Side-chain swaps in a nanobody against phosphopantetheine adenylyltransferase

The target is phosphopantetheine adenylyltransferase from Gammaproteobacteria.

Target sequence: MSTKAIYPGTFDPITNGHIDIVTRAASMFDKVVLAIAASPSKKPMFSLDERIALAEQATAHLVNVEVIGFQ

Starting nanobody, numbered sequentially rather than by an antibody scheme: EVQVVESGGGLVQPGGSLRLSCAASGFTASLRDNAVAWYRQAPGNQHERVAIIYINGGTEYPDSVKGRFTISRDNAKNTGYLQMNSLKSEDTAVYYCARTPLNRDLGIFVEYWGQGTQVTVSS

Folding the sequences together gives this model.
């Protein structure tokens, strides 16, 4: 049975602390979904698309990590 | 190790009822507040969610089963249930239970699936 971890957050932008958690999760579970909240009420510094792109770049070395956005 | 096991499937005539159970084990005490979801898959189709009960007790159903299916849980037994009434041939599928506990060491959610239980509605 495959396992999937889901890490929700604003990630504005993704930090080394976030990457450490994703890396640990990627070693423990079959798939990790990094779920980036639009969070307009928090007035993020980067757009959702920018945060997704930055997170994808920062986790590109992890083959089982997928980045998605959500409302 | 976390395990999720579905039971209660079987053969039933149209209009009949079945109650599915979703037993979970291997959770630490810190995992008692899980959402429970039921999915089904007929051959050649994608998984369809047919019920969810959230940590706060809220429930959701798609229109295809609303009014016929009822999800519930017993937190003391770490068990979820799906009551299926007024069953139709279209409900024939393998039914899966999914649990999404919080892993408090990492602060992330982890999704666990059972192996499924077959439901067959025969006309």
């Amino acid at each position: 049975m495959s396992t999937k971890a889901i890490y929700p957050g604003t990630f504005d932008p993704i930090t080394n602390g976030h990457i450490d958690i994703v890396t640990r999760a990627a070693s423990m579970f079959d798939k990790v979904v990094l779920a980036i909240a639009a969070s307009p009420s928090k007035k993020p510094m980067f757009s959702l698309d920018e945060r997704i792109a930055l997170a994808e770049q920062a986790t590109a070395h992890l083959v089982n990590v997928e980045v998605i956005g959500f409302q | 190790e976390v395990q999720v096991v579905e039971s209660g499937g079987g053969l039933v005539q149209p209009g009949g009822s079945l109650r599915l159970s979703c037993a979970a084990s291997g959770f630490t005490a810190s995992l008692r507040d899980n959402a429970v979801a039921w999915y089904r898959q007929a051959p050649g189709n994608q998984h369809e969610r047919v019920a969810i009960i959230y940590i706060n007790g809220g429930t959701e159903y798609p229109d295809s089963v609303k009014g016929r299916f009822t999800i519930s849980r017993d937190n003391a037994k770490n068990t979820g249930y799906l009551q299926m009434n007024s069953l139709k041939s279209e409900d024939t599928a393998v039914y899966y239970c999914a649990r999404t506990p919080l892993n408090r060491d990492l602060g992330i959610f982890v999704e666990y699936w059972g192996q499924g239980t077959q439901v067959t509605v025969s006309s």

Every structure and every effect on binding described here is a computed prediction, not a measurement.

Round 1. Can I make the binder swap Y112→N without losing binding?

Prediction: No, binding likely drops sharply. Y112, in the binder's CDR3 loop, only grazes target F29, yet with asparagine the binder cannot be placed reliably. That slight contact does not explain so large a loss. The starting design remains the incumbent.

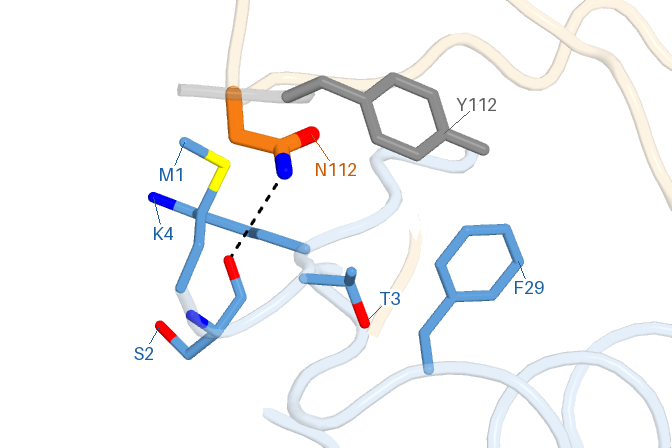
Y112→N near target M1, T3 and F29, with the old side chain gray, the new one orange and target residues blue. In every panel, a dashed line is a polar contact in that particular model; a bond that most other predictions lack is treated as absent in the text.

Round 2. Is the L106→E variant better, worse or the same as the incumbent?

Prediction: Much worse. L106 in CDR3 rests against target R24, A25 and M28, while the variant has no dependable binding position. Despite the nearby arginine, this largely nonpolar helical surface probably suits a carboxylate poorly.

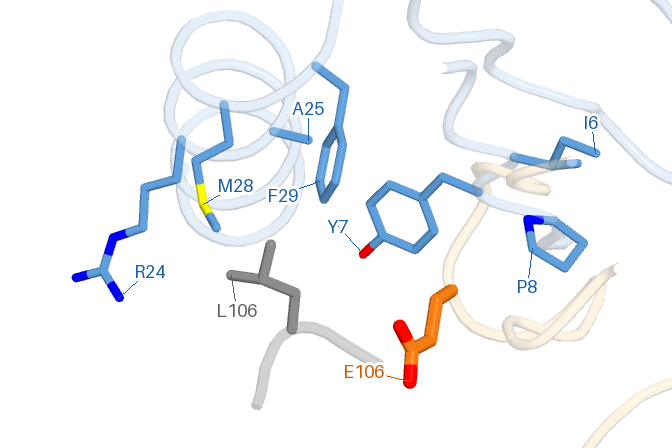
L106→E overlaid on the incumbent's pose, near target R24, A25 and M28.

Round 3. Is binding lower or higher after L106→V + Y112→E?

Prediction: Lower. Valine shortens the side chain lying on the target helix, and glutamate replaces the ring beside target F29 with a charge. No clear binding mode emerges, and either swap could be responsible.

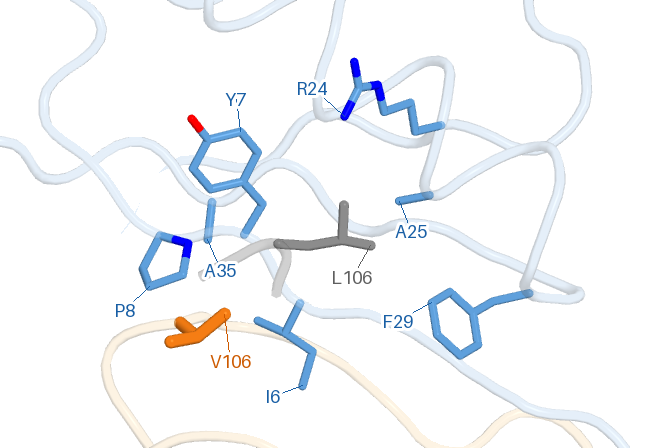
L106→V overlaid on the incumbent's pose, near target R24, A25 and F29.

Round 4. Does binding rise after L106→I?

Prediction: No, it falls steeply. Isoleucine matches leucine in size and greasiness, but the binder's placement becomes uncertain. Because isoleucine branches closer to the backbone, the fit against target R24, A25 and M28 may depend on leucine's particular shape.

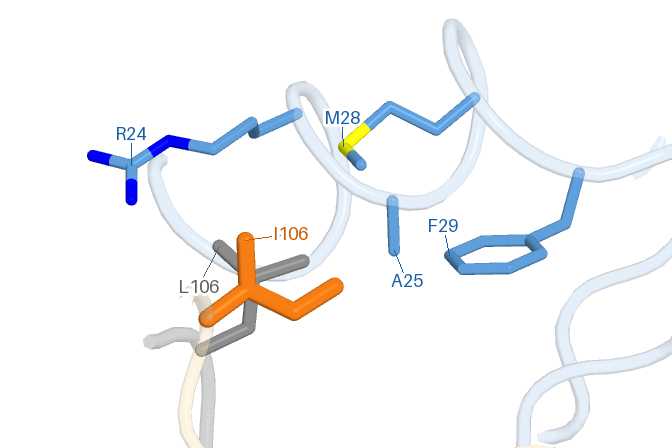
L106→I beside target R24, A25, M28 and F29.

Round 5. Can I order N103→F without worrying about losing binding?

Prediction: No, a large drop is expected. N103 in CDR3 only brushes target F29, and phenylalanine yields no convincing complex, although aromatic rings often pair well. The contacts leave the loss unexplained.

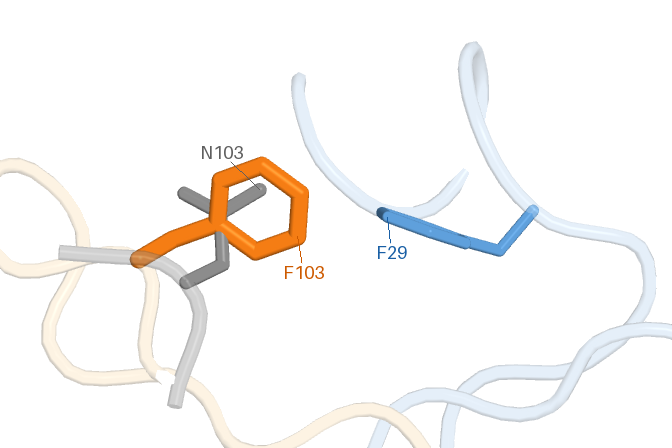
N103→F beside target F29.

Round 6. How does F109→E + V110→L compare with the incumbent?

Prediction: Worse. In CDR3, F109 forms a backbone hydrogen bond with target I6 and leans on target P8, while V110 meets target F29. The variant's contacts are uncertain. Losing the ring or crowding position 110 could each do the damage.

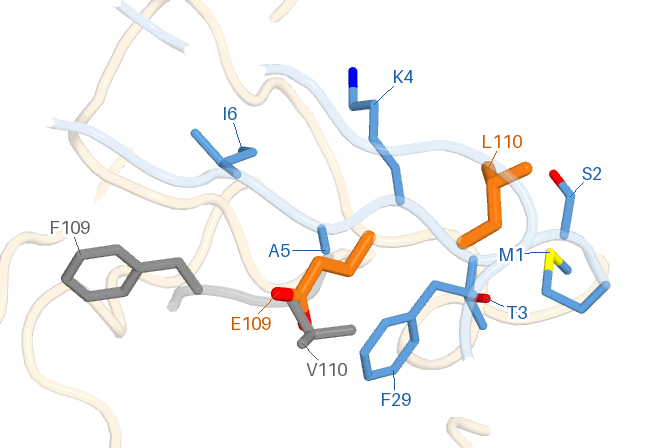
F109→E + V110→L overlaid on the incumbent's pose, near target A5, I6 and F29.

Round 7. Is binding lower or higher after E111→Y?

Prediction: Much lower. E111 in CDR3 holds target K4 through a backbone hydrogen bond, packing and a salt bridge. Tyrosine is bulky and uncharged, which may be why the variant finds no settled position.

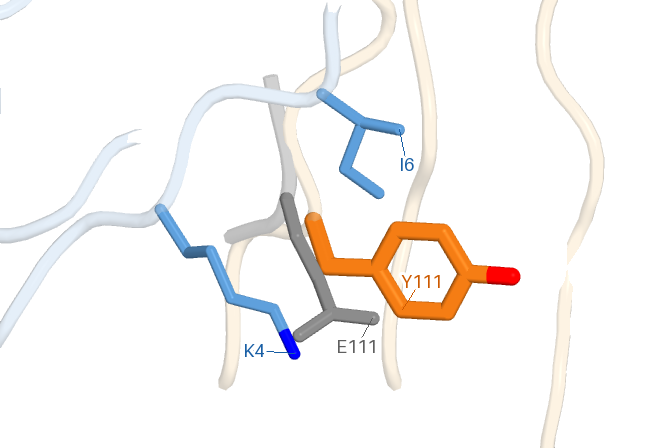
E111→Y overlaid on the incumbent's pose, near target K4 and I6.

Round 8. Does binding rise after V110→Y?

Prediction: No, it falls a long way. The binder's compact valine sits against target F29, whereas the tyrosine variant cannot be positioned with confidence. There may be too little room here for a larger side chain.

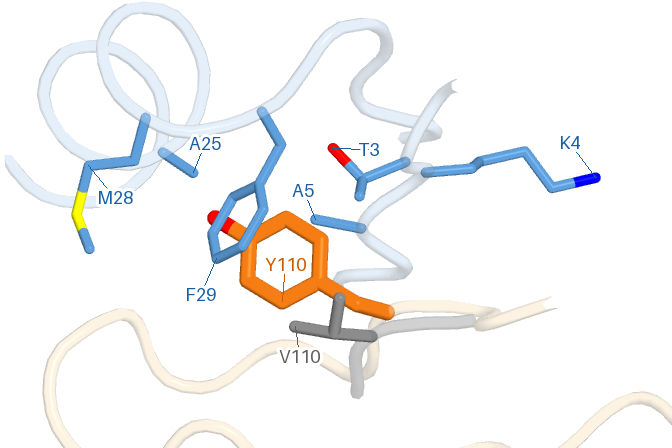
V110→Y overlaid on the incumbent's pose, near target A5, M28 and F29.

Round 9. Can I make N103→D + E111→D and keep binding?

Prediction: No, binding likely drops. Aspartate keeps the charge facing target K4 but shortens its reach, while position 103 gains a charge near target F29. The resulting complex is poorly defined, and the two effects cannot be separated.

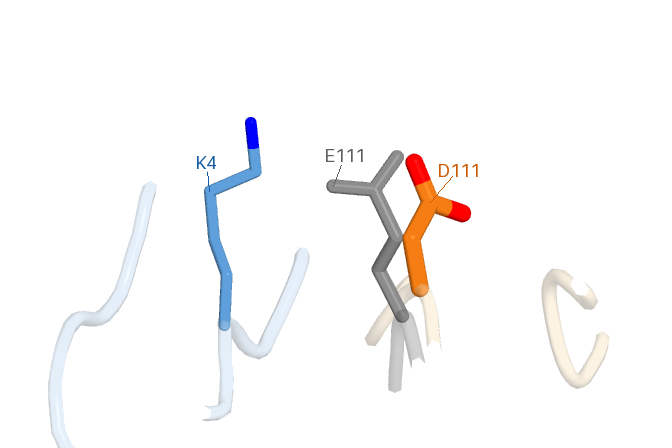
E111→D overlaid on the incumbent's pose, near target K4.

Round 10. Is L106→K + E111→Y better, worse or the same as the incumbent?

Prediction: Far worse. The pair removes both the leucine on the target helix and the charge partner of target K4, leaving no trustworthy pose. E111→Y is already very costly alone, so lysine's share is unclear.

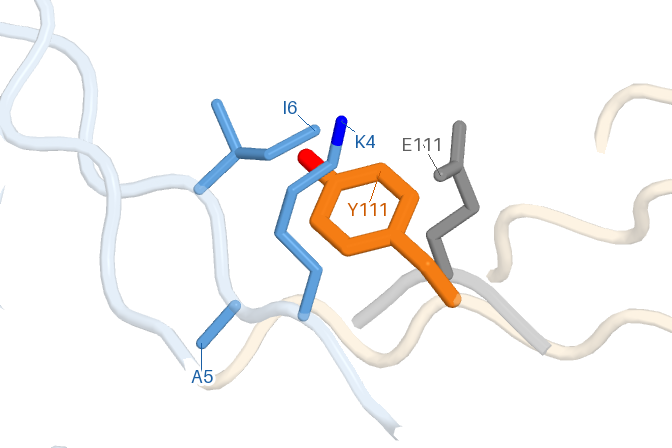
E111→Y overlaid on the incumbent's pose, near target K4, A5 and I6.

Round 11. Is binding lower or higher after E111→A?

Prediction: Far lower. Alanine could in principle keep the backbone bond to target K4, but no reliable complex appears. Since a small replacement fails as a bulky one does, glutamate's own side chain probably contributes.

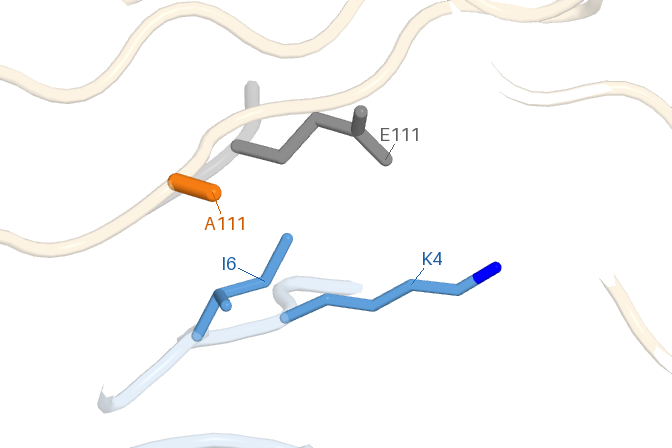
E111→A beside target K4 and I6.

Round 12. Does binding rise after I108→Y?

Prediction: Yes, it rises greatly. I108 in CDR3 contacts target A5 and Y7. Tyrosine keeps both and also reaches target I21, A25 and F29, apparently filling a hydrophobic hollow between strand and helix. Elsewhere, binder F109 gains packing against target I6, and framework W113 gains a backbone hydrogen bond with target S2, while binder L106 leaves target R24, A25 and M28. This variant becomes the incumbent.

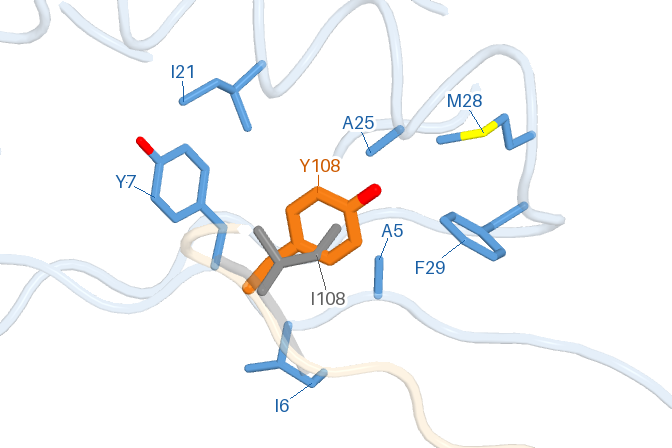
I108→Y among target A5, Y7, I21, A25 and F29.

Round 13. Can I add G107→R without losing binding?

Prediction: No, binding likely drops heavily. G107 in CDR3 lightly touches target Y7 and P8, and with arginine the binder's position is unresolved. The loop may need glycine's small size or backbone freedom.

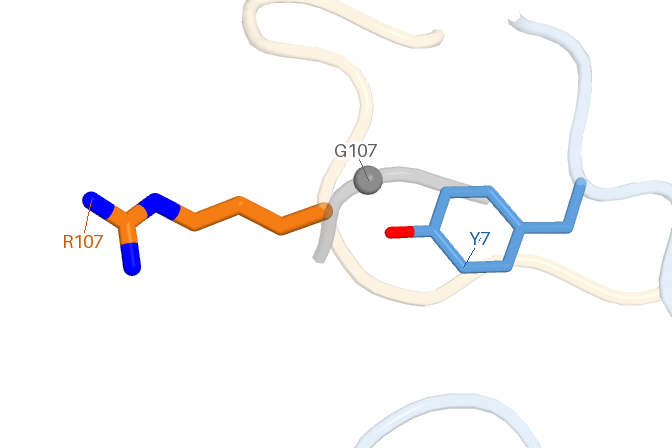
G107→R overlaid on the incumbent's pose, near target Y7.

Round 14. Is F109→L better, worse or the same as the incumbent?

Prediction: Much worse. Binder F109 lies against target I6 and P8 and bonds to the backbone of I6. Leucine is also hydrophobic but gives no clear pose, suggesting that the broad, flat ring matters.

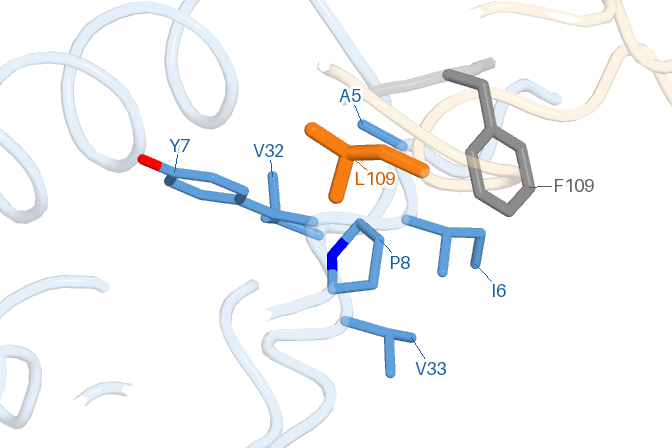
F109→L overlaid on the incumbent's pose, near target I6, Y7 and P8.

Round 15. Is binding lower or higher after E111→D alone?

Prediction: Much lower. In this incumbent, E111 bonds to the backbone of target K4 and packs against target I6. Aspartate leaves the complex ill-defined despite having the same charge, so glutamate's extra length seems important.

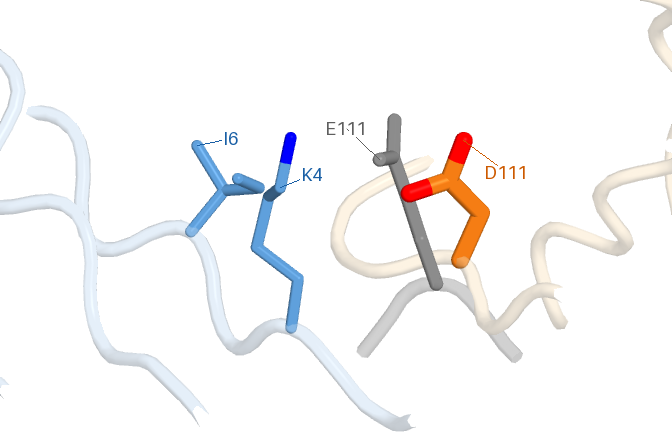
E111→D overlaid on the incumbent's pose, near target K4 and I6.

Round 16. Does binding rise after G107→I + Y108→I?

Prediction: No, it falls sharply. The binder gives up the ring that reaches target I21, A25 and F29, adds bulk near target Y7 and P8, and no longer docks convincingly. Undoing round 12 probably hurts, and replacing glycine may too.

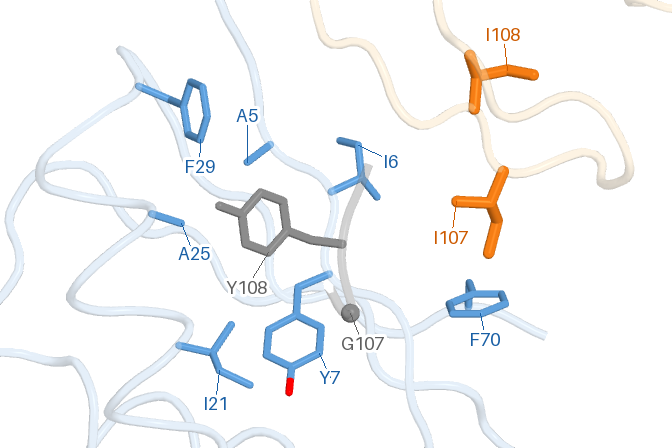
G107→I + Y108→I overlaid on the incumbent's pose, near target Y7, I21, A25 and F29.

Round 17. Can I order Y112→H without worrying about binding?

Prediction: No, expect a large loss. Binder Y112 now rests on target T3, and the histidine variant has no dependable placement. A smaller, more polar ring may fail to supply the same packing or support for the loop.

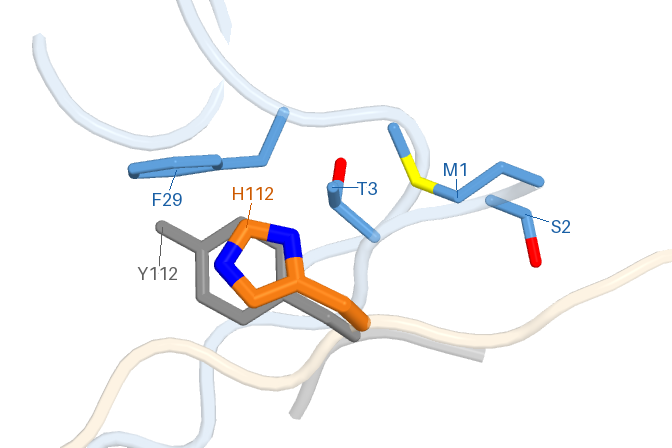
Y112→H overlaid on the incumbent's pose, near target M1, S2, T3 and F29.

Round 18. Is the binder with A29→S + V36→I better, worse or the same as the incumbent?

Prediction: Better. Neither CDR1 position makes lasting contact with the target before or after, so contacts do not explain the gain. An effect on the nanobody's own shape is possible, and neither swap can be credited alone. Both are kept.

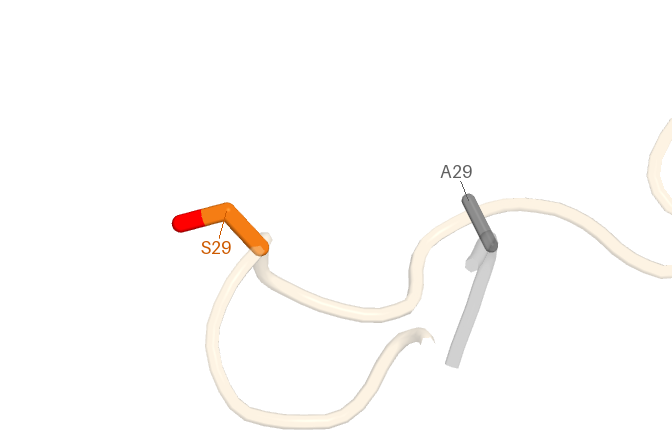
Binder A29→S, with the old binder overlaid on the new pose and no target residue close enough to draw.

The best design overall carries A29→S + V36→I + I108→Y and is predicted to bind far better than the start, with a confidently modelled interface.

Final sequence: EVQVVESGGGLVQPGGSLRLSCAASGFTSSLRDNAIAWYRQAPGNQHERVAIIYINGGTEYPDSVKGRFTISRDNAKNTGYLQMNSLKSEDTAVYYCARTPLNRDLGYFVEYWGQGTQVTVSS

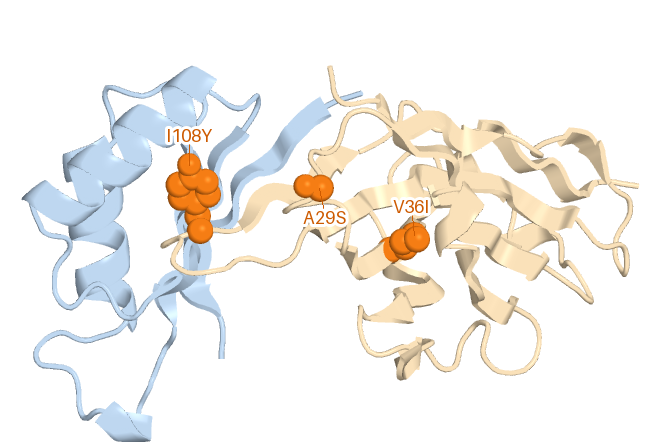
The final complex, with the target pale blue, the binder pale orange and side chains that differ from the start as orange spheres.

The predictions favor a binder that runs alongside the target's first strand, with binder F109, E111 and W113 making backbone hydrogen bonds to target I6, K4 and S2, respectively. They favor tyrosine at binder position 108, large enough to span from target A5 and Y7 to I21, A25 and F29.

Around that anchor, the preferred binder residues are glycine at 107, phenylalanine at 109 against target I6 and P8, compact valine at 110 against target A5 and F29, glutamate at 111 against target I6, and tyrosine at 112 against target T3. Framework V2 adds packing with target M1, and the binder's S29 and I36 are favored as a pair.

The predictions argue against adding bulk at 107 or 110, removing the rings at 108, 109 or 112, and replacing E111. Every variant altering N103 or L106 in the starting design also fares worse. Chemical similarity is little protection, since even L106→I, F109→L and E111→D bring large predicted losses.